# Interface replacements in a nanobody directed at a molybdopterin synthase subunit

The target is the sulfur carrier subunit of molybdopterin synthase from Pseudomonadota.

Target sequence: MNITVRYFASIREAMGTSSESLTTMATTVGALREELMARSEAAANALAHGKAVRMALNQEMCQGDAALKAGDEVAFFPPVTGG

The site combines a largely hydrophobic strand surface with neighbouring loops and the C-terminal tail. The binder is a 126-residue nanobody, numbered sequentially rather than by an antibody scheme.

Starting sequence: QVQLVESGGGLVQPGGSLRLSCAASGFSIADYEAKAMGWFRQAPGQGLEAVAAIILEIGIKYYADSVKGRFTISRDNSKNTLYLQMNSLRAEDTAVYYCAADFSDEFDPDGNYDYWGQGTLVTVSS

Predicted starting complex, target first:
Amino acid sequence: MNITVRYFASIREAMGTSSESLTTMATTVGALREELMARSEAAANALAHGKAVRMALNQEMCQGDAALKAGDEVAFFPPVTGG
Amino acid sequence: QVQLVESGGGLVQPGGSLRLSCAASGFSIADYEAKAMGWFRQAPGQGLEAVAAIILEIGIKYYADSVKGRFTISRDNSKNTLYLQMNSLRAEDTAVYYCAADFSDEFDPDGNYDYWGQGTLVTVSS
């Protein structure tokens, strides 16, 4: 399925982009996070389970068990509110 | 001085709708001086419950499971106002609803917010 991923704040800086489109076999947001971590050392470090990383599905906060559908947008952001 | 004033509460039948408003003064929603804003509620004899929140700069929203699909948080920057659209209201939605604004850099939808309104009563009764 095709999805869009957005990265915010320190995660955006570590990933080197604010967004990307990708094709994935992941069926949940948590599975997608694992897939992204496996792609590079930068992603593994930025999205590591030991870091306070928050997730959103279609601009609504979610947990890793949230189900993905084609065309969904997933966001990864730290627990800071901006700035 | 930061102030938040809620309005739009009242008596409504089950299945009905209300829109709550929270007029902010002393800061600008559009300039992201507050980092997050939210709606909380307290039913008689119950604790304070986070209902919905928004991270103003990035637009990511939080909803409690009990209101997902029925309530919508939004804002109008030109009116410096936060809204809560409440649809398909149920008896258990009866509570005093509070608007809150958080100026800290750390977002916790259930956490302590810096400023609070006085509350508006919503009663859902047949």

All structures and outcomes are computed rather than measured, with each effect drawn from a comparison of predicted interfaces.

Initially, the binder's CDR2 covers target Phe8, Ala56 and Phe77 and pairs with the backbone of Gln59 and Met61, while CDR3 reaches target Arg54, Met61, Pro79 and Thr81. Each candidate is built on, and compared with, the best design so far, called the current lead.

## Candidate 1: I55R, K61Y and E106D

Binder Ile55 rests against target Phe77 and Thr81, Lys61 forms backbone hydrogen bonds with target Gln59 and Met61, and Glu106 grazes the tail. Predicted binding after the three replacements deteriorates sharply.

The variant cannot be placed reliably. A charge at the hydrophobic contact of position 55 is a plausible cause, although the replacements are not separated here.

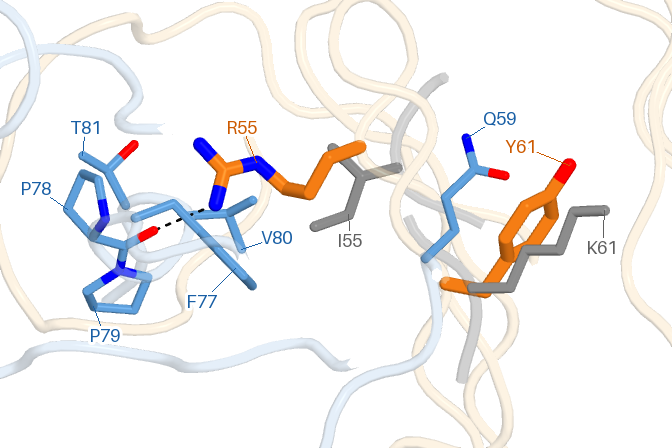
I55R and K61Y near target Gln59, Phe77 and Thr81, with old side chains gray, new ones orange and target residues blue. Here and below, any dashes link polar atoms that lie close in one sampled model; some don't hold up in repeat predictions, and the text doesn't count them.

## Candidate 2: E57K, K61H and F107D

Binder Glu57 skims the target's tail, and Lys61 provides backbone pairing. Binder Phe107 lies against target Met61 and Thr81 and hydrogen-bonds through its backbone to Arg54 and Pro79. The modelled grip of this variant loosens greatly.

No dependable binding geometry emerges. Exchanging an interface aromatic ring for a carboxylate may be costly, as may the charge reversal at position 57.

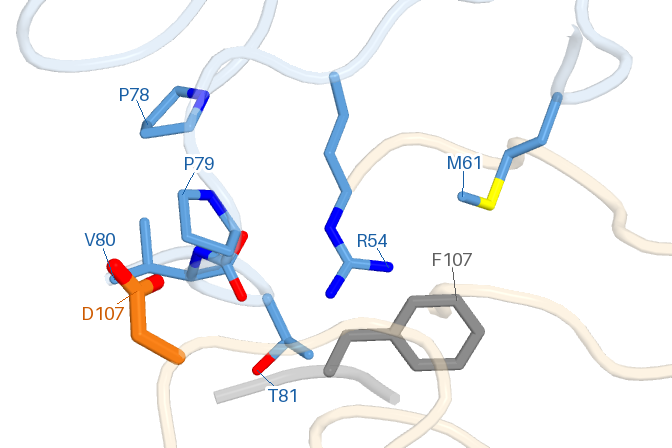
F107D, with the variant laid onto the earlier design's pose, near target Arg54, Met61, Pro79 and Thr81.

## Candidate 3: D105N and F107A

Binder Asp105 shares a backbone hydrogen bond with target Thr81, while Phe107 contacts target Met61 and Thr81. The binder bearing both replacements is predicted to underperform the current lead by a wide margin.

Its position on the target is uncertain. Losing the ring is the larger chemical change, but the lost charge at position 105 could also matter.

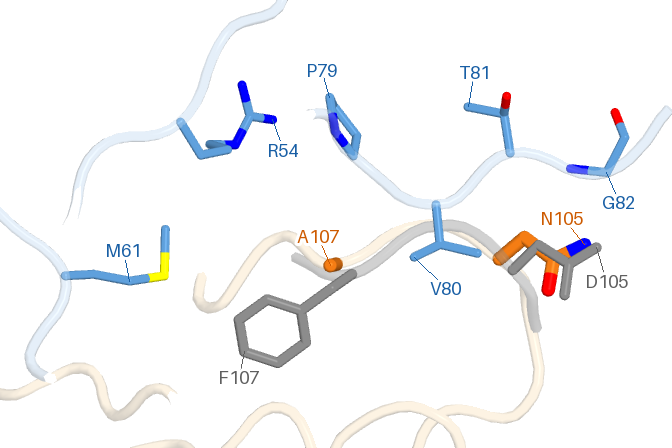
F107A and D105N near target Arg54, Met61, Pro79 and Thr81.

## Candidate 4: I55L and S104I

Binder Ile55 touches target Phe77 and Thr81, and the Ser104 backbone hydrogen-bonds to that same threonine. Together, the replacements weaken predicted affinity.

The new contacts cannot be assigned with confidence. Leucine keeps position 55 hydrophobic, so the cause may be its different branching or the added bulk at position 104.

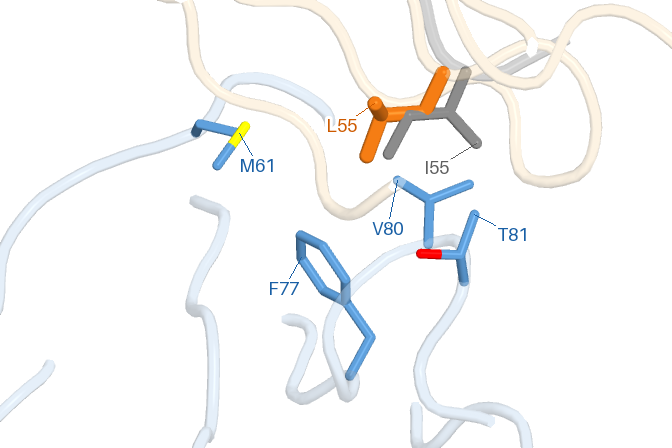
I55L near target Met61, Phe77, Val80 and Thr81.

## Candidate 5: I58M and E106V

Binder Ile58 sits against target Phe8, whereas Glu106 only brushes target Pro79, Val80 and Thr81. The computed verdict is an improved binder, and both replacements are carried forward.

Met58 reaches target Phe77 and Thr81 as well as Phe8, while Val106 stays peripheral. Binder Tyr62 gains contact with target Met61, and Ile60 loses target Gln59. A longer nonpolar side chain at position 58 may cover the aromatic patch better, though its contribution is not isolated.

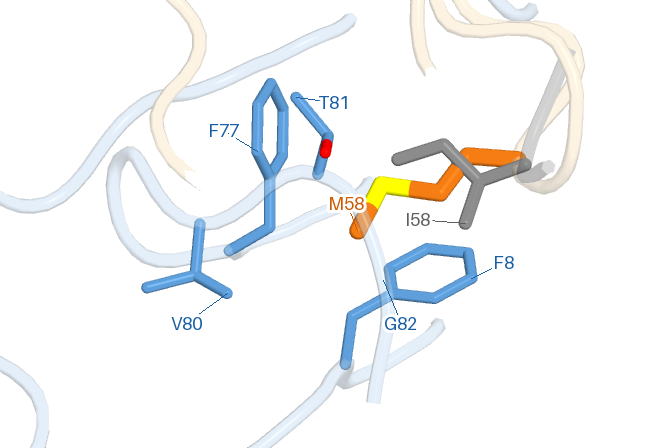
I58M near target Phe8, Phe77, Val80 and Thr81.

## Candidate 6: G59N, D105G and D108N

Binder Gly59 and Asp108 make marginal contact with target Gln59 and Arg54, respectively, and Asp105 pairs with the target backbone at Thr81. This combination strengthens the predicted interaction and becomes the current lead.

Gly105 keeps the pairing and adds a backbone hydrogen bond to target Thr81, although binder Phe107 no longer rests on that residue. Both asparagines remain marginal. Glycine may let the loop fit the tail more closely, but removing negative charge could also contribute.

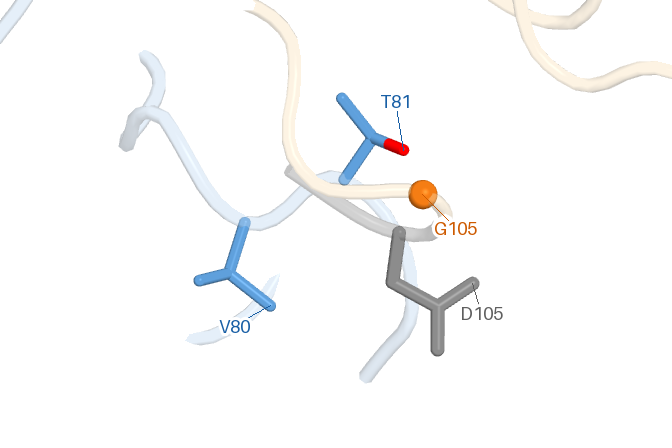
D105G near target Val80 and Thr81.

## Candidate 7: D102L

Binder Asp102, in CDR3, has no persistent contact with the target. Predicted binding after D102L improves, and the replacement is kept.

Leu102 has no persistent contact either, yet the interface shifts. Binder Ile55 and Met58 gain target Val80, and Val106 settles against target Thr81. Met58 loses Thr81, binder Tyr62 loses target Met61, and Gly105 gives up its pairing with the Thr81 backbone. The benefit appears indirect, perhaps arising from a changed CDR3 conformation.

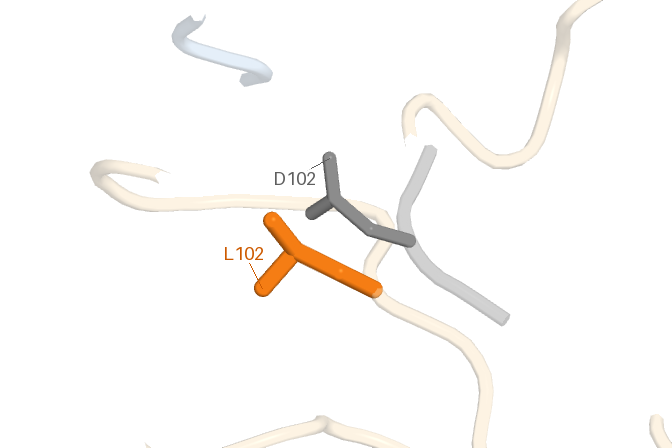
D102L, with no target residue close enough to be drawn.

## Candidate 8: M58I, N59G and V106E

These replacements restore three starting residues. Binder Met58 contacts target Phe8, Phe77 and Val80, Asn59 grazes target Gln59, and Val106 meets target Thr81. The variant's modelled grip loosens.

Ile58 keeps both aromatic partners but loses Val80. Glu106 forms a salt bridge with target Arg54 and lies against Pro79 and Thr81, so an added ion pair does not guarantee a net gain. The shorter reach at position 58 may outweigh it.

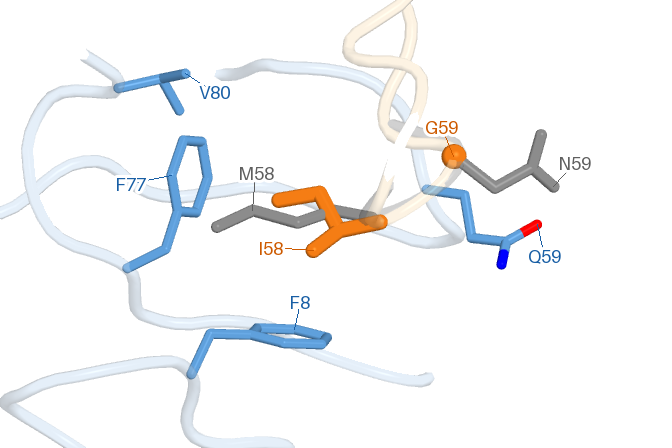
M58I and N59G near target Phe8, Gln59, Phe77 and Val80.

## Candidate 9: M58Y and S104T

Binder Met58 covers target Phe8, Phe77 and Val80, while Ser104 lightly touches target Gly82 and Gly83. The binder bearing both replacements is predicted to outperform the current lead and takes its place.

Tyr58 keeps the same partners, and Thr104 now rests against target Gly83. An aromatic ring may suit the phenylalanines, and threonine's extra methyl group may help seat the end of the tail. Neither effect is tested alone.

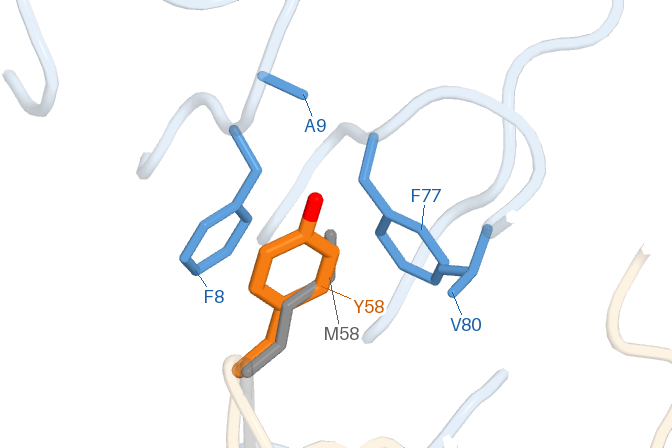
M58Y near target Phe8, Ala9, Phe77 and Val80.

## Candidate 10: K61R, T104P and G105D

In the current lead, binder Lys61 pairs with the target backbone at Gln59 and Met61, Thr104 contacts target Gly83, and Gly105 pairs with the backbone of target Gly82. These replacements greatly weaken predicted affinity.

Arg61 preserves its hydrogen bonds, but Pro104 disengages and Asp105 merely brushes Gly82. Binder Val106 and Pro109 also lose target Thr81 and Met61, respectively. The damage therefore seems to originate in CDR3.

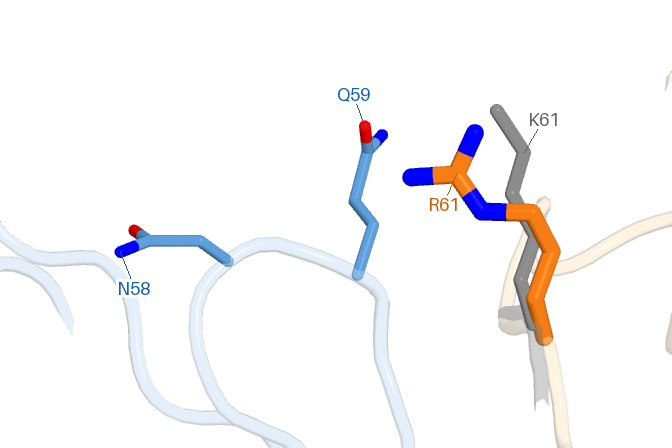
K61R near target Asn58 and Gln59.

## Candidate 11: T104P and G105D

Here binder Lys61 stays, and only Thr104 and Gly105, which hold target Gly83 and Gly82, change. The computed verdict is a severely impaired binder.

Pro104 again lacks a stable contact, Asp105 only skims target Val80 and Gly82, and binder Tyr58 loses Val80. K61R is thus unnecessary for the decline. Proline's rigidity, aspartate's bulk and charge, or both probably keep the loop from following the tail.

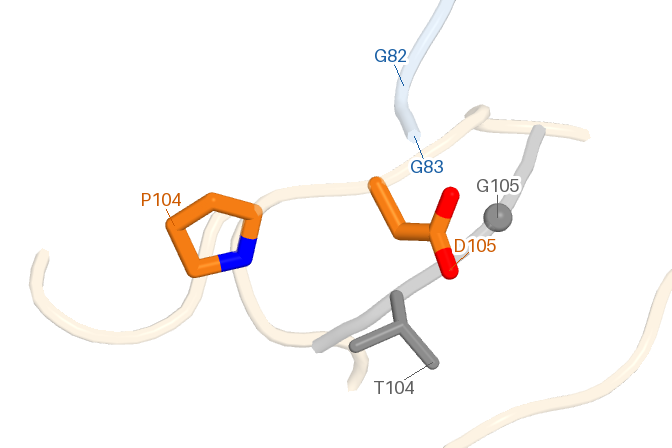
G105D and T104P near target Gly82 and Gly83.

## Candidate 12: I60T and F107Y

Binder Ile60 nestles among target Phe8, Ala56, Gln59 and Phe77, and Phe107 holds target Val80 through packing and a backbone hydrogen bond. The pair of replacements substantially weakens the predicted interaction.

No trustworthy arrangement of the complex results. Each replacement brings a hydroxyl group into a mostly nonpolar contact, where it may shed water without finding a hydrogen-bond partner.

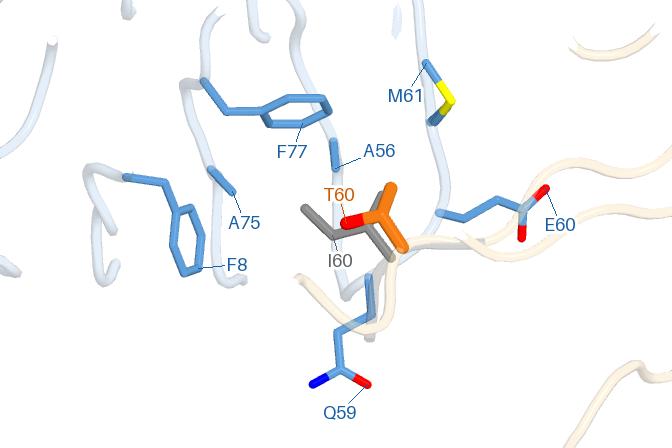
I60T near target Phe8, Ala56, Gln59 and Phe77.

## Candidate 13: G105T

Binder Gly105 forms a backbone hydrogen bond with target Gly82. Predicted binding after G105T deteriorates sharply.

That bond disappears, leaving Thr105 in faint contact with target Thr81. Binder Tyr58, Thr104 and Val106 lose target Val80, Gly83 and Thr81, respectively, while the Phe107 backbone gains a bond to target Arg54. This single replacement suggests that the loop relies on glycine's small size or backbone freedom, consistent with the aspartate variants.

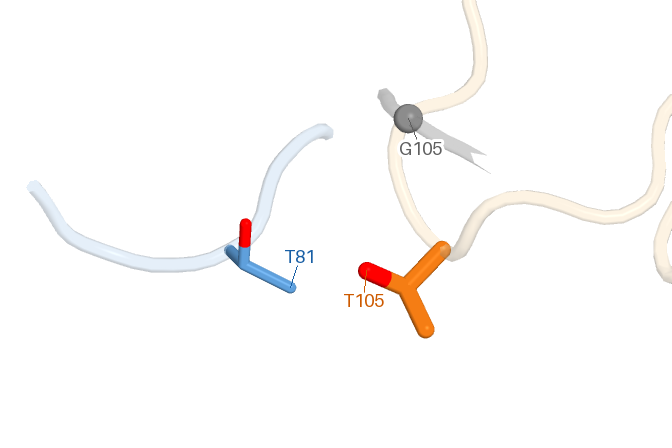
G105T near target Thr81, with the old binder laid onto the new pose.

## Candidate 14: I55R

Binder Ile55 lies against target Phe77 and Val80. The modelled grip of the I55R variant loosens greatly.

Arg55 only grazes target Val80 and Thr81. Binder Lys35 shifts from target Gly82 to Thr81, Gly105 hydrogen-bonds to Thr81, and Tyr58 and Thr104 lose target Val80 and Gly83. A long, charged side chain probably suits this nonpolar spot poorly and disturbs the seating of the tail.

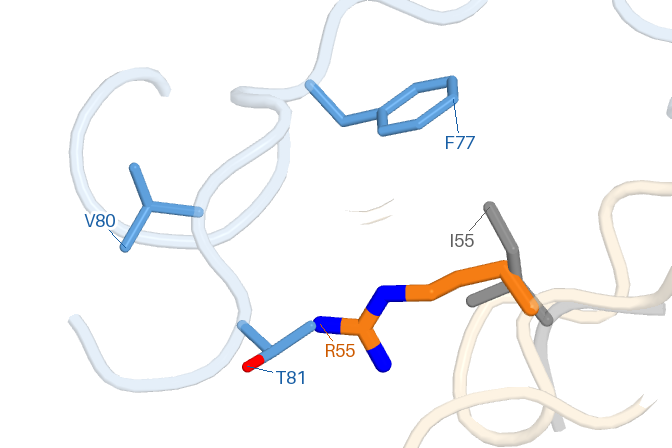
I55R near target Phe77, Val80 and Thr81.

## Candidate 15: I60T, T104A and V106A

Binder Ile60 contacts target Phe8, Ala56, Gln59 and Phe77, while Thr104 and Val106 touch target Gly83 and Thr81. The binder bearing these replacements is expected to fall far short of the current lead.

Its placement is too uncertain to describe contacts. All three side chains shrink, probably sacrificing nonpolar contact. The recurrence of I60T from candidate 12 casts suspicion on it without isolating it.

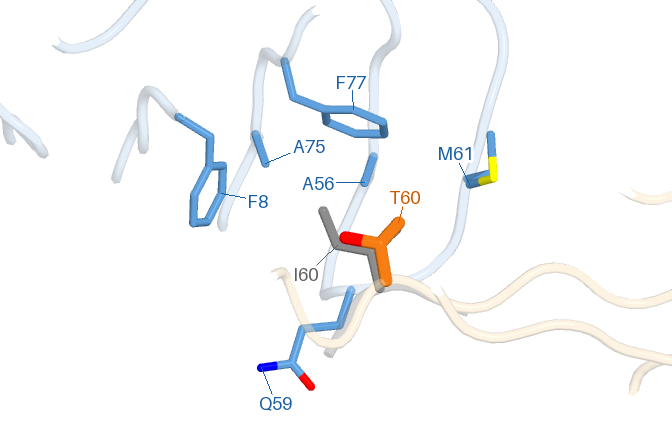
I60T near target Phe8, Ala56, Ala75 and Phe77.

## Candidate 16: K35L and I60Y

Binder Lys35, in CDR1, touches target Gly82, and Ile60 occupies the patch around target Ala56 and Phe77. The two replacements greatly weaken predicted affinity.

Leu35 adds target Val80 and Thr81, and Tyr60 adds target Ala75, with earlier partners retained. The contacts therefore do not explain the result. Tyrosine may be too bulky, or lysine's charge may be useful near the target's C-terminus.

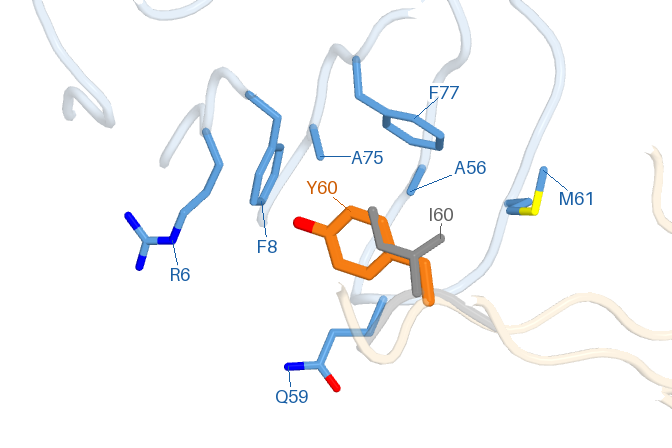
I60Y near target Phe8, Ala56, Gln59, Ala75 and Phe77.

## Candidate 17: F103S and P109L

Binder Phe103 makes glancing contact with target Gly82 and Gly83, and Pro109 rests on target Met61. The computed verdict is an impaired binder.

Ser103 remains peripheral and Leu109 has no lasting contact, although binder Ile55 and Ile60 now reach target Met61. Losing proline's contact and rigidity, or any support that phenylalanine gives the loop, may account for the decline.

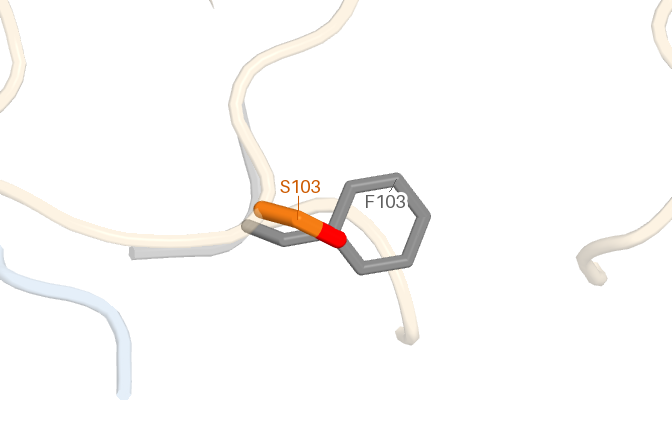
F103S, with no target residue close enough to be drawn.

## The final design and what the target favors

Candidate 9 is the best design overall, with a confidently modelled interface and far better predicted binding than the start. It carries I58Y, G59N, D102L, S104T, D105G, E106V and D108N.

Final sequence: QVQLVESGGGLVQPGGSLRLSCAASGFSIADYEAKAMGWFRQAPGQGLEAVAAIILEYNIKYYADSVKGRFTISRDNSKNTLYLQMNSLRAEDTAVYYCAALFTGVFNPDGNYDYWGQGTLVTVSS

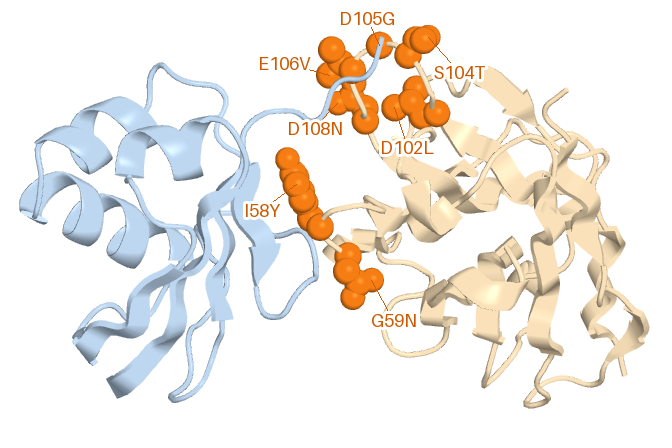
The final complex, with the target pale blue, the binder pale orange and side chains that differ from the start as orange spheres.

The predictions favor a hydrophobic CDR2 surface over target Phe8, Ala56, Phe77 and Val80, with isoleucine at binder positions 55 and 60 and a long or aromatic side chain at 58. Alongside it, binder position 61 pairs with target Gln59 and Met61 through its backbone, as either lysine or arginine, and framework Tyr63 rests against target Glu60.

Along the target's tail, they favor a close-fitting CDR3: binder Thr104 against Gly83, Gly105 bonded to Gly82, Val106 against Thr81 and Phe107 on Val80. Binder Lys35 and Pro109 add contacts with target Gly82 and Met61, and leucine is preferred to aspartate at position 102 despite making no stable contact.

The clearest changes to avoid are arginine at binder position 55 and threonine at 105, each tested alone. Combined replacements also argue against threonine or tyrosine at 60, proline at 104 with aspartate at 105, and loss of the ring at 107. Overall, the predictions favor snug nonpolar packing and intact backbone pairing over simply adding contacts.